The target is translation elongation factor EFTu-like domain-containing protein.

Target sequence: MEVEVGVVEHYFGKIQVAAIRILNGTLKVGEKIRIKGATTDFTQGITSMQIEHNSVEEAKEGDVIGVKVIDRVREGDRVYKVIEE

Starting antibody Fv, with each chain numbered sequentially: VH: QVQLVQSGAEVKKPGASVKVSCKASGYTFTIGLINWVRQATGQGLEWMGWIYEPLGFTGYAQKFQGRVTMTRNTSISTAYMELSSLRSEDTAVYYCARRIKKRGAKGFGYWGQGTTVTVSS VL: QSVLTQPPSVSAAPGQKVTISCSGSSSQLSDYDYSWYQQLPGTAPKLLIYDNNKRPSGIPDRFSGSKSGTSATLGITGLQTGDEADYYCGTAIYDNGEDWVFGGGTKLTVL

Computed backbone of the complex, before any changes:
């Protein structure tokens, strides 16, 4: 089951980090996300999250987080939390 | 309507530092990346680096690594560029610039008015 | 020192057309999108073209852009004396604008 939680706001290609704005719900280290857009579709675990250069364990609505991603993403790609039943 | 307003002109001696500010104004403060570009008199545009305001991440051009520090204060919508160990070659107009608002578009659609920094003994 | 080469100057008469070239020295530059900027004396640069060939709102259609390989071109038709300015190309080397490079600039004279 997938729940939309955010959107890619920017991609730092040099360090392979996505800036993701959380629009709905929460996101935690250890959870899985799917990132989907016109040229993007992949799923990965979250091994770390950053807010303002600090590692954090959880993000909520309104936060912008930095997440290392396994593949390129683009501005506007949607981010879904993968929930295992 | 986004505007970028920079701090006033500076005169510095060699070896000093300068800190230029760039305040974003408008209804929604969604600046993302603020880029800094300088231009010496009669010369071309030279990219210095960027700061991503929401996370404070920075990327500097290799030429300025070790001398430039870019920071921001999100509560007043202001980005800063500090250049240390100034030399006469650093005499230039310093601009802040932001990408056009279209999703994924690449091009600096918004520019500050420029800040003249003069380095002379 | 720029990796993007522009002619130092171009000129043409009012009403004519000019093109300004921007050539990359690396084959990697063929994968990047170009932007063009007009700088009138004493002013900040102004975006004319982004993403190779797109005009922001307010830029007349007599300004056009194109790209072929590692070379980008700005076209200006119906030249006016007010078009006398310096023109710069620029590109982001990494996607999403992480690093930027500008051409050395071209002075356009309208005679």

All structures and binding effects here are model predictions, and experiments might show something different.

## Round 1: heavy 57

The replacement is F to H at heavy position 57, in CDR-H2, where the phenyl ring lies against target F12 and H53. Predicted binding is weaker than for the starting design, which remains the parent. Histidine touches both residues, and heavy L55 even gains a backbone hydrogen bond to target H53. A smaller, more polar ring probably suits this aromatic patch less well.

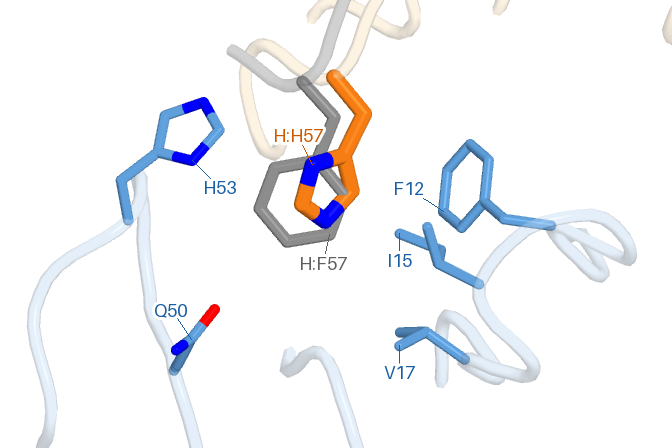
F to H at heavy position 57 near target F12 and H53, with the old side chain gray, the new one orange and target residues blue. Dashes in these pictures mark polar contacts in a single prediction; the text goes by what most predictions agree on, which may be fewer bonds.

## Round 2: heavy 52

Y to F at heavy position 52 removes the hydroxyl from a residue that hydrogen-bonds to target E9 and rests against H10, F12 and A19. The modelled interaction is about as strong as before, and the parent is kept. Phenylalanine preserves the ring contacts without the hydrogen bond, while heavy R103 gains a salt bridge to target E9. The hydroxyl seems dispensable, though the new bridge may compensate for it.

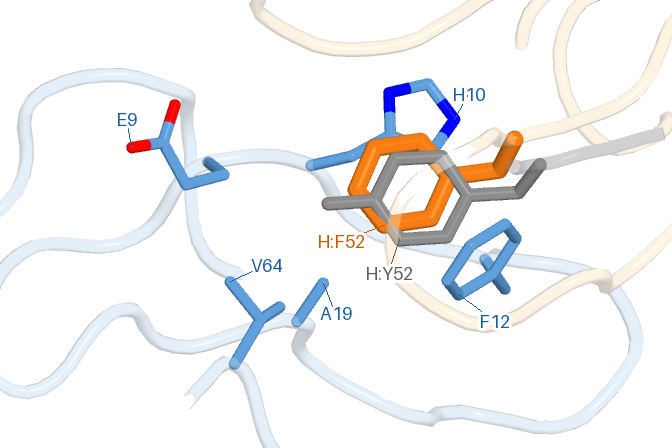
Y to F at heavy position 52, with target E9, H10, F12 and A19.

## Round 3: light 95

In CDR-L3, D to Y at light position 95 replaces an aspartate that forms a salt bridge with target R72. The replacement is predicted to be harmless but brings no gain, and is not kept. Tyrosine finds no lasting contact, and light N96 lets go of target Y11. These polar contacts may contribute little overall.

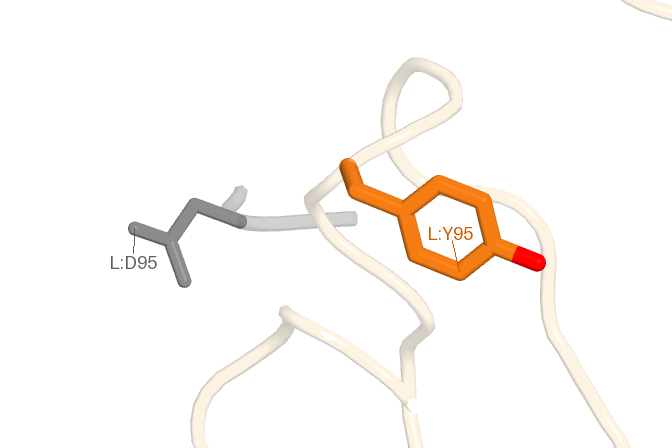
D to Y at light position 95, with the parent overlaid on the new pose and no target residue near enough to draw.

## Round 4: heavy 57

F to G at heavy position 57 deletes the side chain that meets target F12 and H53. The variant is expected to be a much weaker binder than the parent. Glycine only grazes target H53, while heavy L33 loses target H10 and heavy L55 loses target I51. The ring probably both covers the target surface and steadies neighboring contacts.

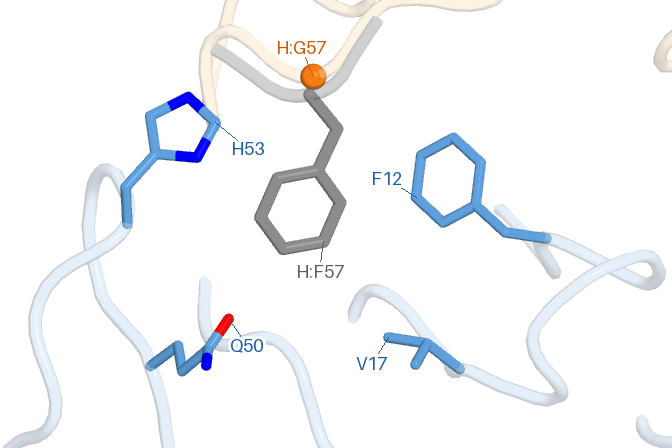
F to G at heavy position 57, beside target F12, V17 and H53.

## Round 5: heavy 55

L to M at heavy position 55 alters a residue nestled against target I51, V64 and I65. The modelled interaction gets weaker, so leucine stays. Methionine retains target V64 and I65 but touches G66 in place of I51. Since both side chains are nonpolar, the branched shape of leucine is the likely advantage.

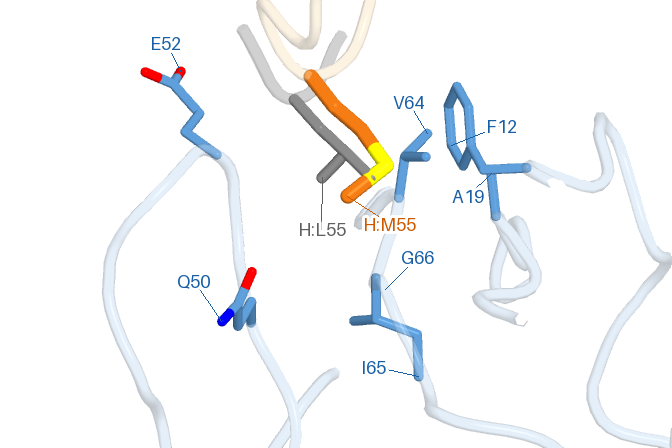
L to M at heavy position 55, with target V64, I65 and G66.

## Round 6: heavy 52

Y to V at heavy position 52 puts a short, branched side chain in place of the one contacting target E9, H10, F12 and A19. This is strongly disfavored by the calculation and is dropped. No reliable arrangement of the complex emerges, so the new contacts are unknown. The tolerance of phenylalanine here suggests that the missing ring is responsible.

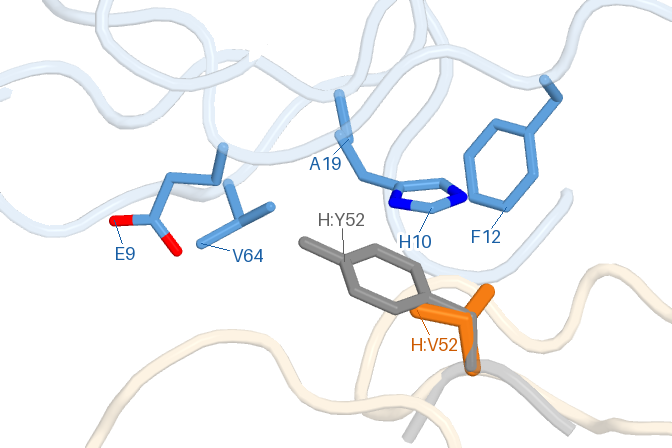
Y to V at heavy position 52, shown with target E9, H10, F12 and A19.

## Round 7: heavy 31 and 104

This round combines I to N at heavy position 31 with G to N at heavy position 104. The isoleucine, in CDR-H1, has no stable target contact, while the glycine, in CDR-H3, hydrogen-bonds through its backbone to target E75. Predicted binding is stronger, and the variant becomes the parent.

Heavy N104 keeps that bond, adds one to the backbone of target E75 and fits against that residue. Heavy N31 only brushes target E9, H10 and E75. A fuller grip on E75 is a plausible explanation, but neither replacement is tested alone, so the credit belongs to the pair.

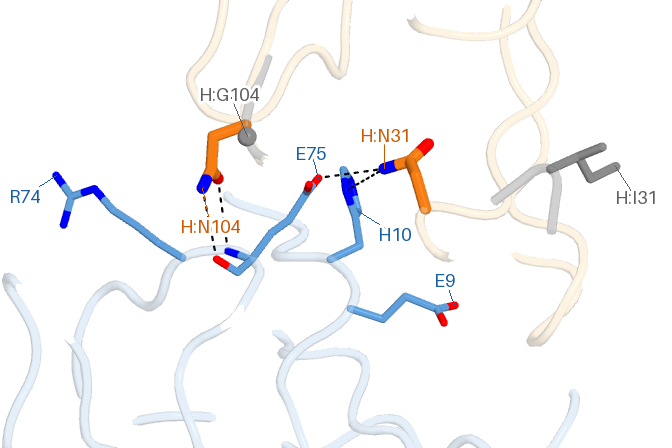
I to N at heavy position 31 and G to N at heavy position 104, with target E9, H10, R74 and E75.

## Round 8: heavy 54

P to I at heavy position 54 replaces a CDR-H2 proline that touches target V64. The replacement is predicted to be harmful, and the parent stands. Isoleucine still reaches V64, but heavy Y52 loses its hydrogen bond to target E9 and heavy L55 loses target I65. Proline may hold the loop in a shape that positions these neighbors.

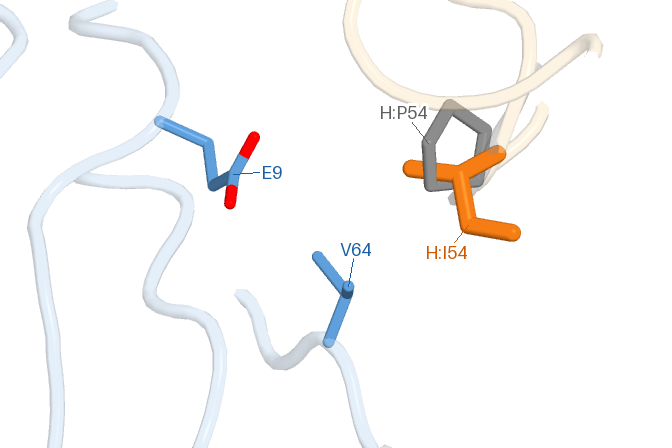
P to I at heavy position 54, near target E9 and V64.

## Round 9: heavy 55

L to N at heavy position 55 introduces an amide where leucine contacts target I51, V64 and I65. Predicted binding is far weaker than for the parent. Asparagine leaves those residues and makes only a glancing contact with target E52. Although close to leucine in size, it is probably too polar to give up water for this hydrophobic patch.

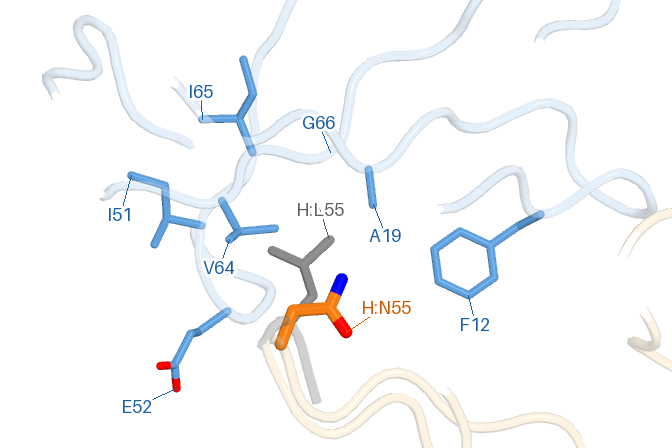
L to N at heavy position 55, with target I51, E52, V64 and I65.

## Round 10: heavy 52 and 57

Y to K at heavy position 52 accompanies F to I at heavy position 57. In the parent, the tyrosine contacts target E9, H10, F12, A19 and V64, and the phenylalanine meets F12 and H53. The modelled interaction gets much weaker, and the pair is discarded. The antibody cannot be placed with confidence. Losing two rings around target F12 is a likely cause, though their shares cannot be separated.

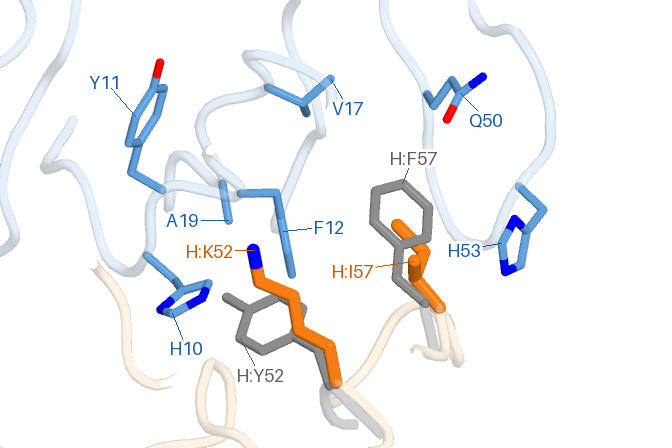
Y to K at heavy position 52 and F to I at heavy position 57, overlaid on the parent's pose with target H10, F12 and H53.

## Round 11: heavy 103

R to P at heavy position 103 replaces an arginine that touches target G76 and sits near target R78. This is favored by the calculation and is carried forward into the new parent. Proline settles against target E75, while light E98 loses its hydrogen bond to the backbone of target K14. The gain may come from relieving repulsion between positive charges, stiffening CDR-H3, or both.

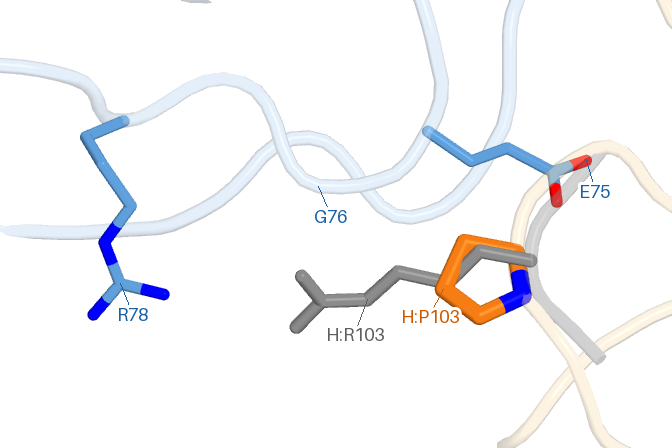
R to P at heavy position 103, with target E75, G76 and R78.

## Round 12: heavy 104

N to Q at heavy position 104 lengthens the side chain that lies against target E75 and bonds to its backbone. The variant is expected to be a weaker binder, so asparagine stays. Glutamine keeps the hydrogen bonds but leans on target R74 instead. Heavy P103 no longer rests against target E75, and light-chain packing on target Y11 and F12 is lost. The extra length seems to disturb a close fit.

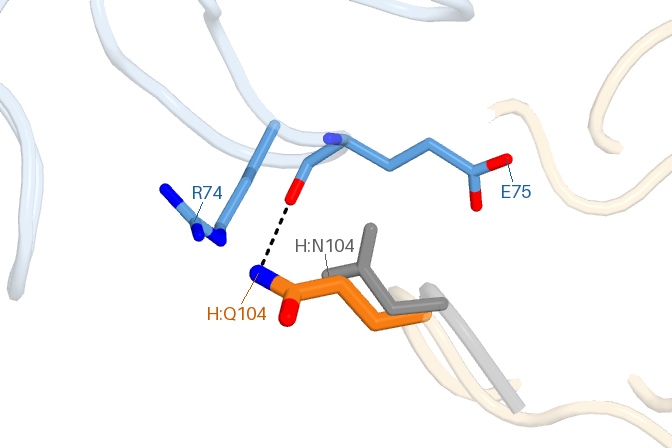
N to Q at heavy position 104, beside target R74 and E75.

## Round 13: heavy 57 and light 96

F to L at heavy position 57 comes with N to V at light position 96. The phenylalanine touches target F12 and H53, and the asparagine contacts target Y11 and hydrogen-bonds to its backbone. Predicted binding is weaker, and neither replacement is kept. Leucine retains only target F12, while valine touches target Y11 and G13 without the hydrogen bond. Either loss could contribute, although earlier rounds point toward the missing ring.

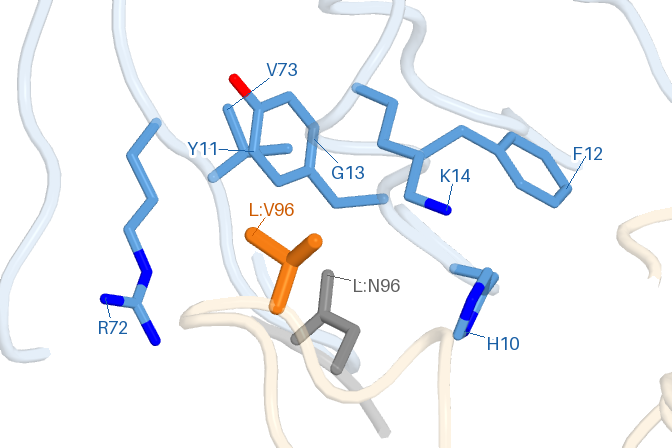
N to V at light position 96, with target Y11, F12 and G13.

## Round 14: light 95 and 96

D to L at light position 95 is paired with N to D at light position 96. The old residues form a salt bridge to target R72 and a hydrogen bond to the backbone of target Y11, respectively. Predicted binding is essentially unchanged, and the parent is retained. Leucine hardly reaches R72, but the new aspartate takes over the salt bridge and still touches Y11, without the hydrogen bond. As in round 3, this region appears tolerant of rearrangement.

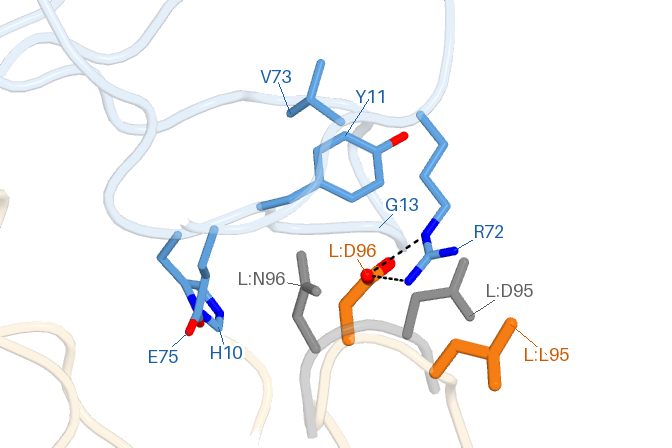
D to L at light position 95 and N to D at light position 96, with target Y11 and R72.

## Round 15: heavy 104

N to R at heavy position 104 puts a long, positive side chain where asparagine grips target E75. The calculation disfavors it relative to the parent. Arginine keeps the hydrogen bonds and gains a salt bridge to target D77, but lies against the like-charged target R74. As with glutamine, heavy positions 103 and 104 both lose their packing against E75. Excess length is the likely common problem, perhaps compounded here by repulsion.

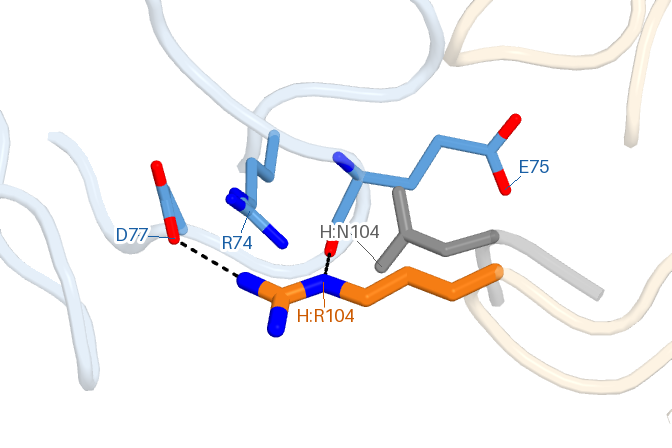
N to R at heavy position 104, with target R74, E75 and D77.

## The final design and what the predictions favor

The best design is the parent from round 11, which is expected to be a stronger binder than the start. Its heavy chain carries I to N at position 31, R to P at position 103 and G to N at position 104.

Final sequence: VH: QVQLVQSGAEVKKPGASVKVSCKASGYTFTNGLINWVRQATGQGLEWMGWIYEPLGFTGYAQKFQGRVTMTRNTSISTAYMELSSLRSEDTAVYYCARRIKKPNAKGFGYWGQGTTVTVSS VL: QSVLTQPPSVSAAPGQKVTISCSGSSSQLSDYDYSWYQQLPGTAPKLLIYDNNKRPSGIPDRFSGSKSGTSATLGITGLQTGDEADYYCGTAIYDNGEDWVFGGGTKLTVL

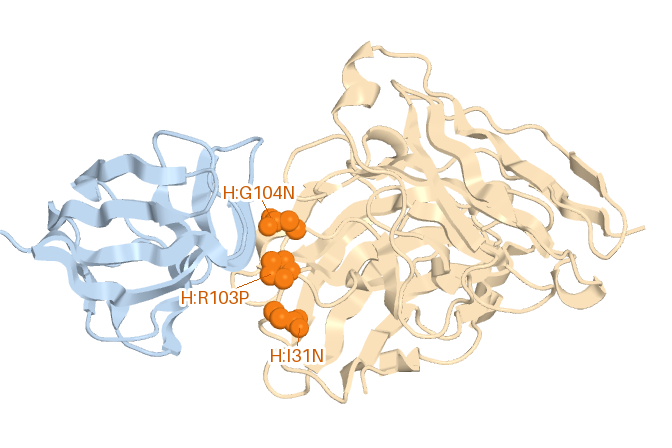
The final complex, with the target pale blue, the binder pale orange and side chains that differ from the start as orange spheres.

The predictions favor an aromatic and hydrophobic CDR-H2 against the target's strands. Heavy position 52 calls for a ring, Y or F, and heavy 57 does best with F; both join heavy W50 around target F12. Leucine at heavy 55 suits target I51, V64 and I65, with proline preferred beside it at 54.

Around target E75, which forms a salt bridge with heavy R99, the favored residues are compact: proline at heavy 103 and asparagine at heavy 104, the latter introduced together with heavy N31. Light positions 95 and 96 appear more permissive. The calculations argue against removing the CDR-H2 rings, making heavy 55 polar, and placing long or positive side chains at heavy 103 and 104, near target R78 and R74.